# Tuning a nanobody against YoeB from Cruoricaptor ignavus

The surface covered by this nanobody lies on YoeB, a putative mRNA interferase from Cruoricaptor ignavus. It combines an N-terminal strand with a helical face where hydrophobic side chains sit among lysines and glutamates.

Target sequence: MGQYFIEYSKRAAKDLKSLSTSSSPAIKKKIENLLEELENHPRKGIGSPERLKYYNGEIYSRTINKKDRLVYEILESEKVIIVVQFLGHYDDK

Starting nanobody: QVQLVESGGGLVQVGGSLRLSCVVSGSSLSLYNVGWYRQAPGKRREMVADILGFGSTDYAGSVKGRFTISRDNAKKTSYLQMNNVKPEDTGVYYCRLELLFSYWGQGTQVTVSS

Modelled complex:
């Protein structure tokens, strides 16, 4: 009953393409595991989920590595997760 | 381990219809973008149709209006409905799952005959 659909923002899609060509297999696998958790239990799990209070909506971040955080919004009524970004070095508002 | 198995290929008459299936095991389907590709003898493998995350679809110009890609996440299956087939649709059809890795099936043969 907790199955969510994942959508990617334009930025997240761009980040994902970059990660697919430049990241180690270990990081790629961690990201796949993180995304699988979002489909089933988006508020708990690996990567130290943290609710971000500065944004409108229900937004979390999870750690990928020292540099990068997975940021996503939960649209509970629609059962959709919008992944906002994977790379934490960009100041994209 | 993620595995893909295509089925539903075979012989089909020009103007006829055929439905291909791609069954996924070892992962949920919903996580991935799904693509169908084809390869005719002597040609490169080419994209036929994509269905992205939340259902956005895209098609090669040569099949638009005739083919429809869909997915059933509960059954972990993607479908390619092929209508009004033409001789140039003959080839081996492959499904692909893509996110950070690409996973491919072994393909299913489609042969269009008059």
């Amino acid at each position: 009953m907790g199955q969510y659909f994942i959508e990617y923002s334009k930025r997240a899609a761009k980040d994902l393409k970059s990660l697919s060509t430049s990241s180690s297999p270990a990081i790629k696998k961690k990201i796949e595991n993180l995304l699988e958790e979002l489909e089933n239990h988006p508020r708990k799990g690996i990567g130290s989920p943290e609710r971000l209070k500065y944004y409108n909506g229900e937004i979390y971040s999870r750690t990928i590595n020292k540099k990068d955080r997975l940021v996503y919004e939960i649209l509970e009524s629609e059962k959709v997760i919008i992944v906002v970004q994977f790379l934490g070095h960009y100041d994209d508002k | 381990q993620v595995q893909l198995v295509e089925s539903g290929g075979g012989l089909v008459q020009v103007g006829g219809s055929l439905r291909l299936s791609c069954v996924v095991s070892g992962s949920s389907l919903s996580l991935y973008n799904v693509g169908w590709y084809r390869q005719a003898p002597g040609k490169r493998r080419e994209m036929v149709a994509d269905i992205l995350g939340f259902g956005s679809t895209d098609y090669a110009g040569s099949v638009k209006g005739r083919f429809t890609i869909s997915r059933d996440n509960a059954k972990k299956t993607s479908y390619l409905q092929m209508n009004n087939v033409k001789p140039e649709d003959t080839g081996v059809y492959y499904c692909r799952l893509e996110l950070l890795f690409s996973y491919w099936g072994q393909g299913t043969q489609v042969t269009v005959s008059s």

Numbering runs sequentially along each chain, without an antibody scheme. All structures and binding outcomes here came from computation, not experiment.

Initially, the binder's CDR1 lay against target F5, L35 and E39, CDR2 touched the strand, and CDR3 covered the helical face around target L16 and K28. Each round was compared with the parent, meaning the best design up to then.

## Round 1: Y32W/F54Y

Y32W/F54Y came out behind in the prediction. In the parent, CDR1's Y32 grazed target E32, while CDR2's F54 rested on target F5 and E7. Both mutations enlarged an aromatic side chain, but the variant had no reliable pose, so the cause stayed unclear.

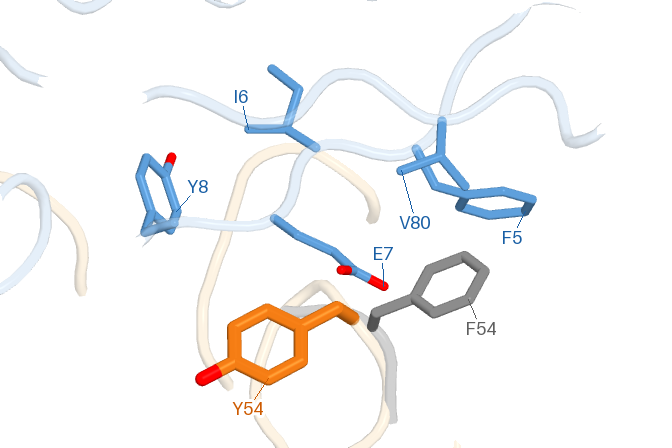
F54Y near target F5 and E7, with the variant overlaid on the parent's pose and the old side chain gray, the new one orange and target residues blue. In every panel, a dashed line is a polar contact in that particular model; a bond that most other predictions lack is treated as absent in the text.

## Round 2: L100Y

L100Y, in CDR3, was expected to reduce affinity. The leucine had nestled among target L16, L19, S20, K28 and I31. No dependable pose emerged with tyrosine, whose rigid, polar-tipped ring may have suited this largely hydrophobic patch poorly.

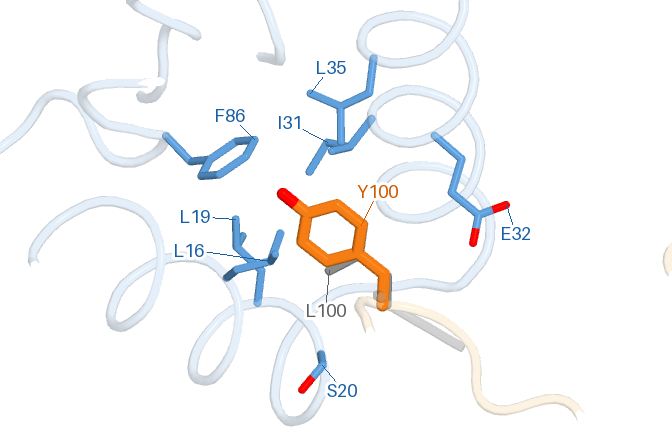
L100Y overlaid on the parent's pose, near target L16, L19, S20 and I31.

## Round 3: L29F/L31P

The CDR1 pair L29F/L31P came out far ahead in the prediction and became the parent. Binder P31 kept the leucine's contacts with target L35 and E39, added target I6, and made a backbone hydrogen bond to target Y8. F29 only brushed target E39, where L29 had lacked any steady contact.

Nearby, binder S30 bonded to the target's I6 backbone, and binder S28 and Y32 settled against target E36 and E32, respectively. Proline restricts backbone motion and may have shaped the loop to fit the strand, though this round could not separate the two mutations.

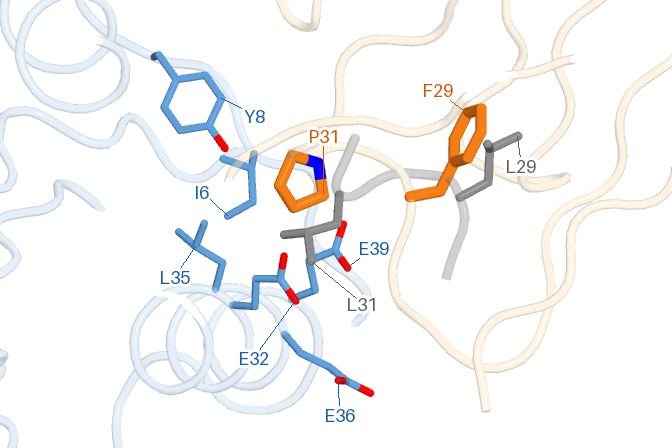
L31P and L29F beside target I6, Y8, L35 and E39.

## Round 4: L52T/L100M

With L52T/L100M the prediction was essentially unchanged, and the parent stayed. CDR2 position 52 had no steady contact either way. M100 traded target L19 for E32, and the backbones of binder M100 and F101 both hydrogen-bonded to that glutamate. Binder P31 lost target E39, and the rearrangement brought no net benefit.

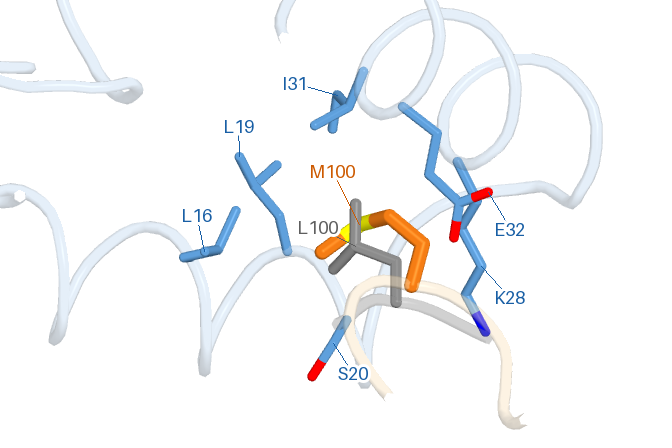
L100M among target L16, L19, K28, I31 and E32.

## Round 5: S28A

S28A came out level with the parent in the prediction and was not kept. This CDR1 position shifted from target E36 to L35 and E39, and the backbones of binder F29 and S30 bonded to target E39. Binder P31 now lay against target Y8 but lost its hydrogen bond there and its contacts with target L35 and E39. Gains and losses apparently cancelled.

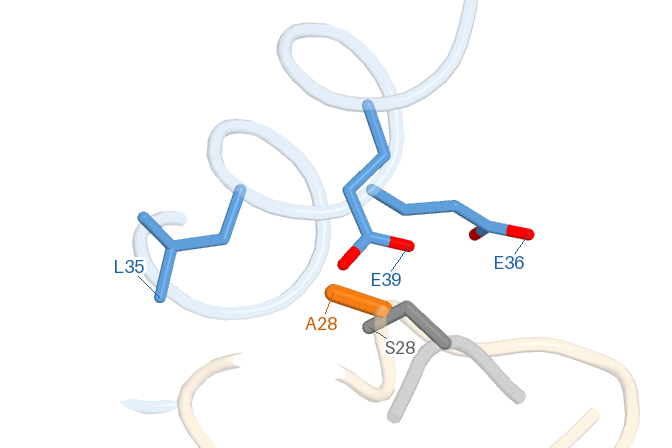
S28A near target L35, E36 and E39.

## Round 6: S27L/S28A

S27L/S28A fell behind in the prediction. Binder L27 skimmed target E32 and E36, where serine had made no steady contact. A28 lay against target E36 and E39, with a backbone hydrogen bond to E36. Binder P31 lost target E39, but other contacts appeared, so the setback had no obvious structural explanation.

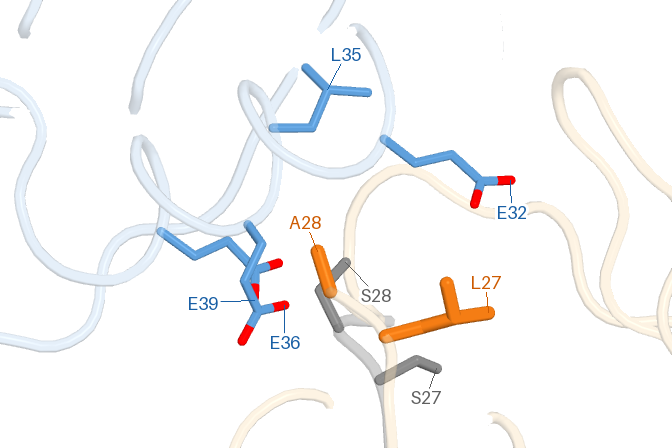
S28A and S27L facing target E32, L35, E36 and E39.

## Round 7: P31Y

P31Y was expected to reduce affinity sharply. The tyrosine preserved proline's contacts, including the backbone bond to target Y8, and also reached target E36. However, binder S28 came off target E36 and binder Y32 came off target E32. A bulky residue without proline's constraint probably disturbed the rest of CDR1.

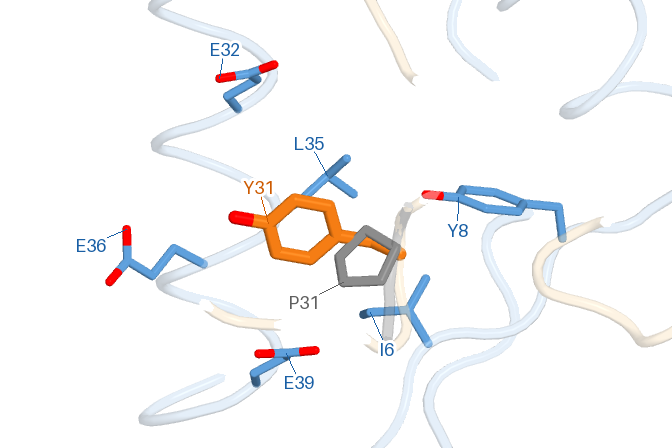
P31Y beside target I6, Y8, L35, E36 and E39.

## Round 8: S28A/G53S/L100M

S28A/G53S/L100M came out ahead in the prediction and was carried forward. A28 added contact with target E39 and a backbone bond to target E36. M100 again exchanged target L19 for E32, which accepted backbone bonds from binder M100 and F101. In CDR2, S53 lightly touched target Y8, where glycine had no steady contact.

S28A and L100M had each appeared in a neutral round, so the gain could have come from G53S or from the combination.

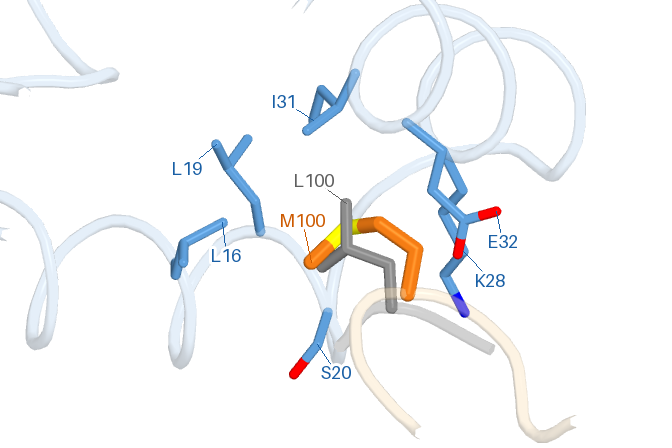
L100M against target L16, S20, K28, I31 and E32.

## Round 9: Y32S

Y32S was expected to enhance affinity, and it gave the next parent. The tyrosine had lain against target E32 and hydrogen-bonded to it, whereas serine made no steady contact. Binder A28 moved from target E39 to L35, and binder L99 lost target L16. New backbone bonds linked binder F29 to target E39 and framework A74 to target Q3. Removing the ring may have let the binder seat better, outweighing the lost hydrogen bond.

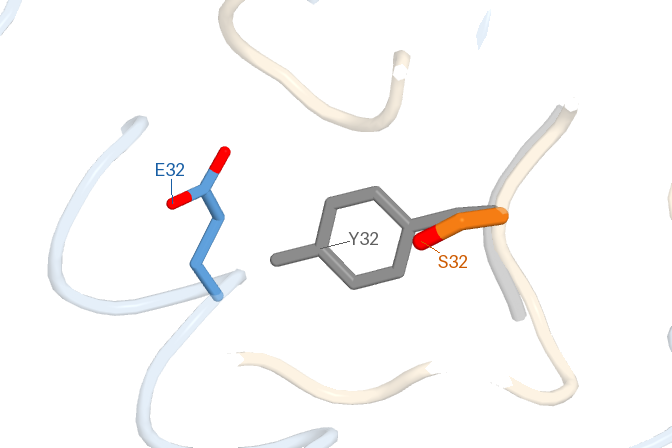
Y32S near target E32.

## Round 10: S27L/F54D

The prediction put S27L/F54D ahead, and both mutations were kept. Binder S27 had only grazed target E36 and E39, while leucine lay against target E32, whose aliphatic stem can support a hydrophobic neighbor. D54 gave up phenylalanine's contact with target Y8. Binder A28 regained target E39, and binder A74 met target F5.

Since S27L had been part of the setback in round 6, either its surroundings mattered or F54D supplied the gain.

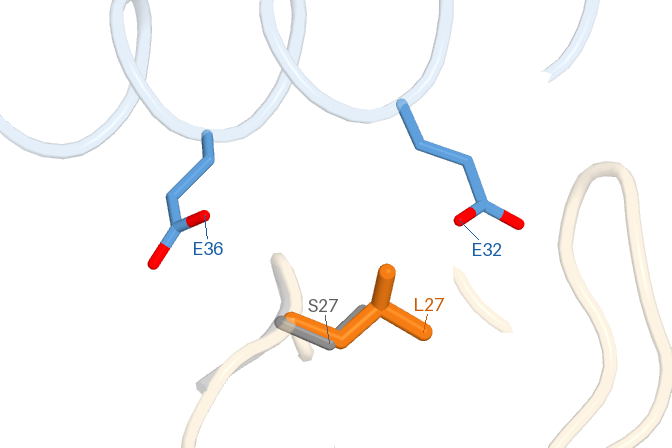
S27L beside target E32 and E36.

## Round 11: A28S/F29L

A28S/F29L, which restored two starting residues, came out far behind in the prediction. S28 hydrogen-bonded to target E36 and E39 in place of alanine's snug fit against them and target L35. L29 only brushed target E39, and the backbone bonds from binder positions 29 and 30 to that glutamate disappeared. Losing this anchor plausibly mattered, though neither mutation could be blamed alone.

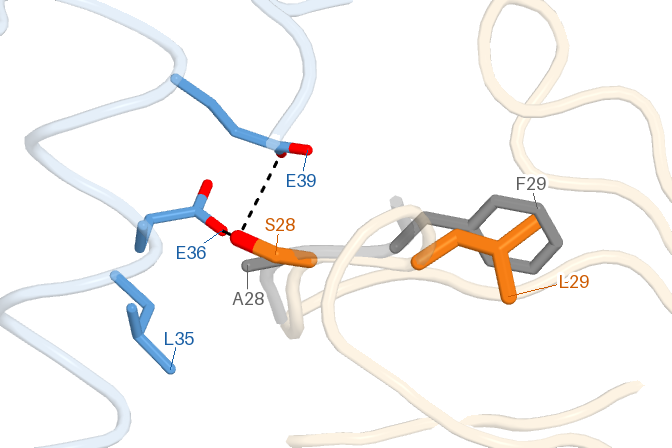
A28S and F29L near target L35, E36 and E39.

## Round 12: M100L/F101L

Affinity was expected to drop with the CDR3 pair M100L/F101L. L100 kept all of methionine's contacts, which by now included target L19. L101 held target K28, K29 and E32 but no longer reached target P25, and binder A74 lost target F5. The smaller side chain at 101 may have covered the helix less well, but it was never tested alone.

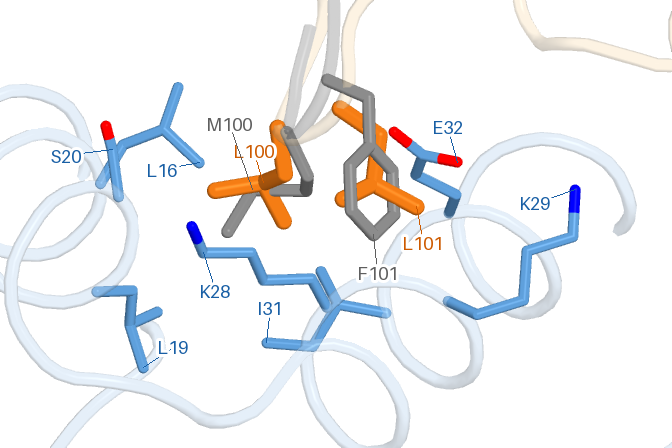
M100L and F101L among target L16, K28, K29, I31 and E32.

## Round 13: P31L/M100L

P31L/M100L landed far behind in the prediction. The parent's P31 had fitted against target I6, Y8 and L35, and its M100 had occupied the patch around target L16 and I31. The variant gave no trustworthy pose, so its contacts could not be compared.

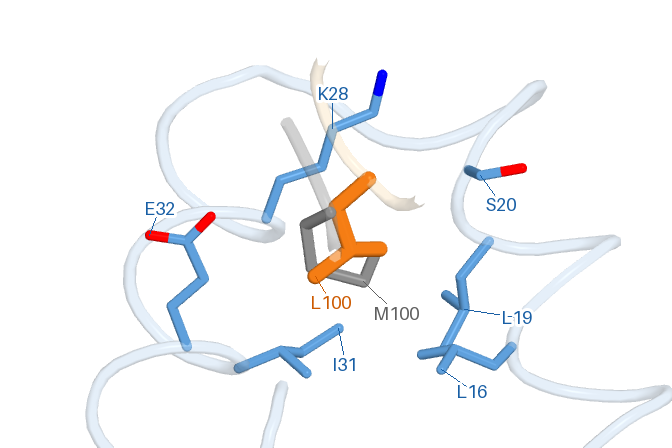
M100L near target L16, L19 and I31.

## Round 14: G26E/S53M

G26E/S53M was expected to reduce affinity greatly. CDR1's E26, like the glycine before it, just touched target E36, putting like charges close together. M53 pressed on target Y8 and A13, where serine had only grazed Y8, and binder P31 lost its backbone bond to Y8. Repulsion, crowding or lost glycine flexibility could each have contributed.

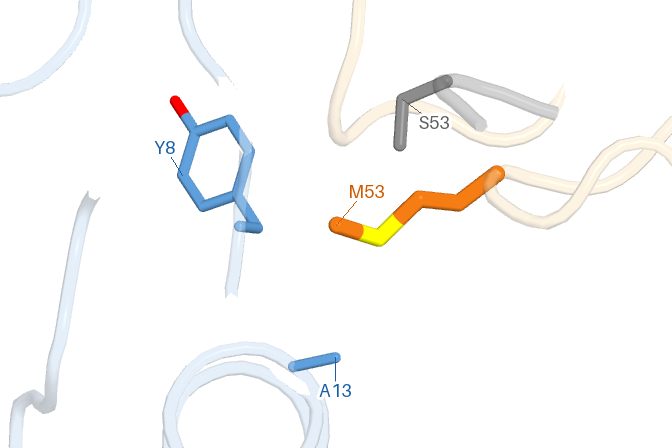
S53M beside target Y8 and A13.

## Round 15: P31L

P31L alone came out far behind in the prediction. Leucine still contacted target I6, Y8 and L35 but lacked the backbone bond to Y8. Binder A28 also lost target E36 and E39, and binder S30 lost target F5. As with tyrosine, the damage spread to neighbors, suggesting that proline organized the loop.

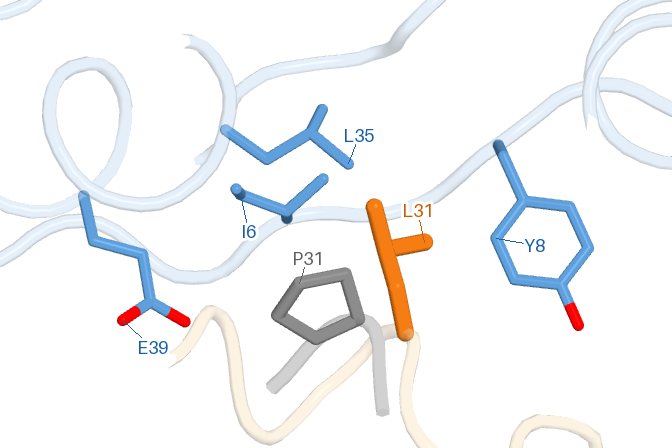
P31L against target I6, Y8 and L35.

## Round 16: A28Y/P31V

For A28Y/P31V, a large loss of affinity was expected. Binder A28 had sat against target L35, E36 and E39, with binder P31 beside the strand. No reliable pose was found, although added bulk at 28 and removal of the proline were both plausible causes.

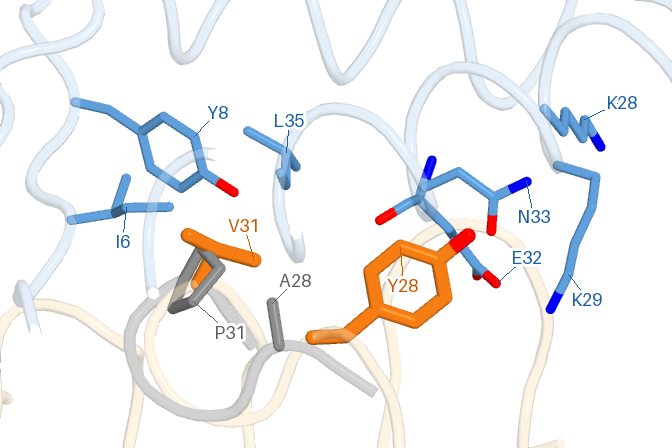
P31V and A28Y overlaid on the parent's pose, near target I6, Y8, E32 and L35.

## What this target wants from a binder

The best design came from round 10 and carried S27L/S28A/L29F/L31P/Y32S/G53S/F54D/L100M. It came out far ahead of the start in the prediction, with a confidently modelled interface.

Final nanobody: QVQLVESGGGLVQVGGSLRLSCVVSGLAFSPSNVGWYRQAPGKRREMVADILSDGSTDYAGSVKGRFTISRDNAKKTSYLQMNNVKPEDTGVYYCRLELMFSYWGQGTQVTVSS

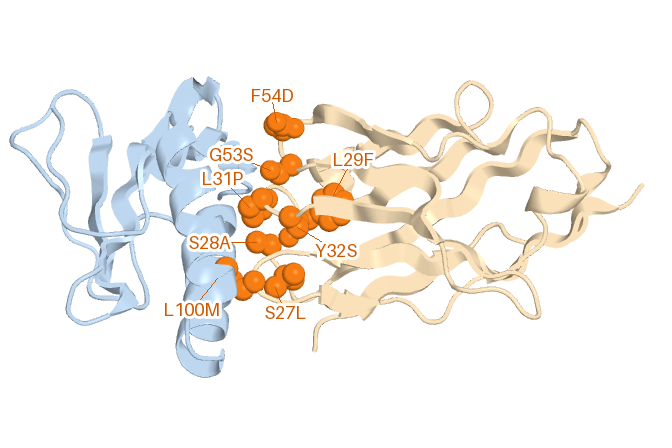
The final complex, with the target pale blue, the binder pale orange and side chains that differ from the start shown as orange spheres.

In CDR1, the predictions favored proline at 31 most clearly, set against target I6, Y8 and L35. They favored small residues at binder positions 28 and 32, with L27 and F29 supported only in combinations. Target E39 was held by the binder's F29 backbone, by S30 and by a salt bridge from framework K76, while framework N73 and A74 covered target F5.

In CDR3, they favored a nonaromatic hydrophobic residue at 100 for target L16, L19 and I31, and F101 across target P25, K28 and K29. Target E32 accepted hydrogen bonds from both backbones and from binder Y103. CDR2 needed little direct contact.

The predictions argued against replacing binder P31 or putting tyrosine at 100. Less certainly, because these came in pairs, they disfavored bulk at 28 or 53, an acid at 26 and a smaller residue at 101.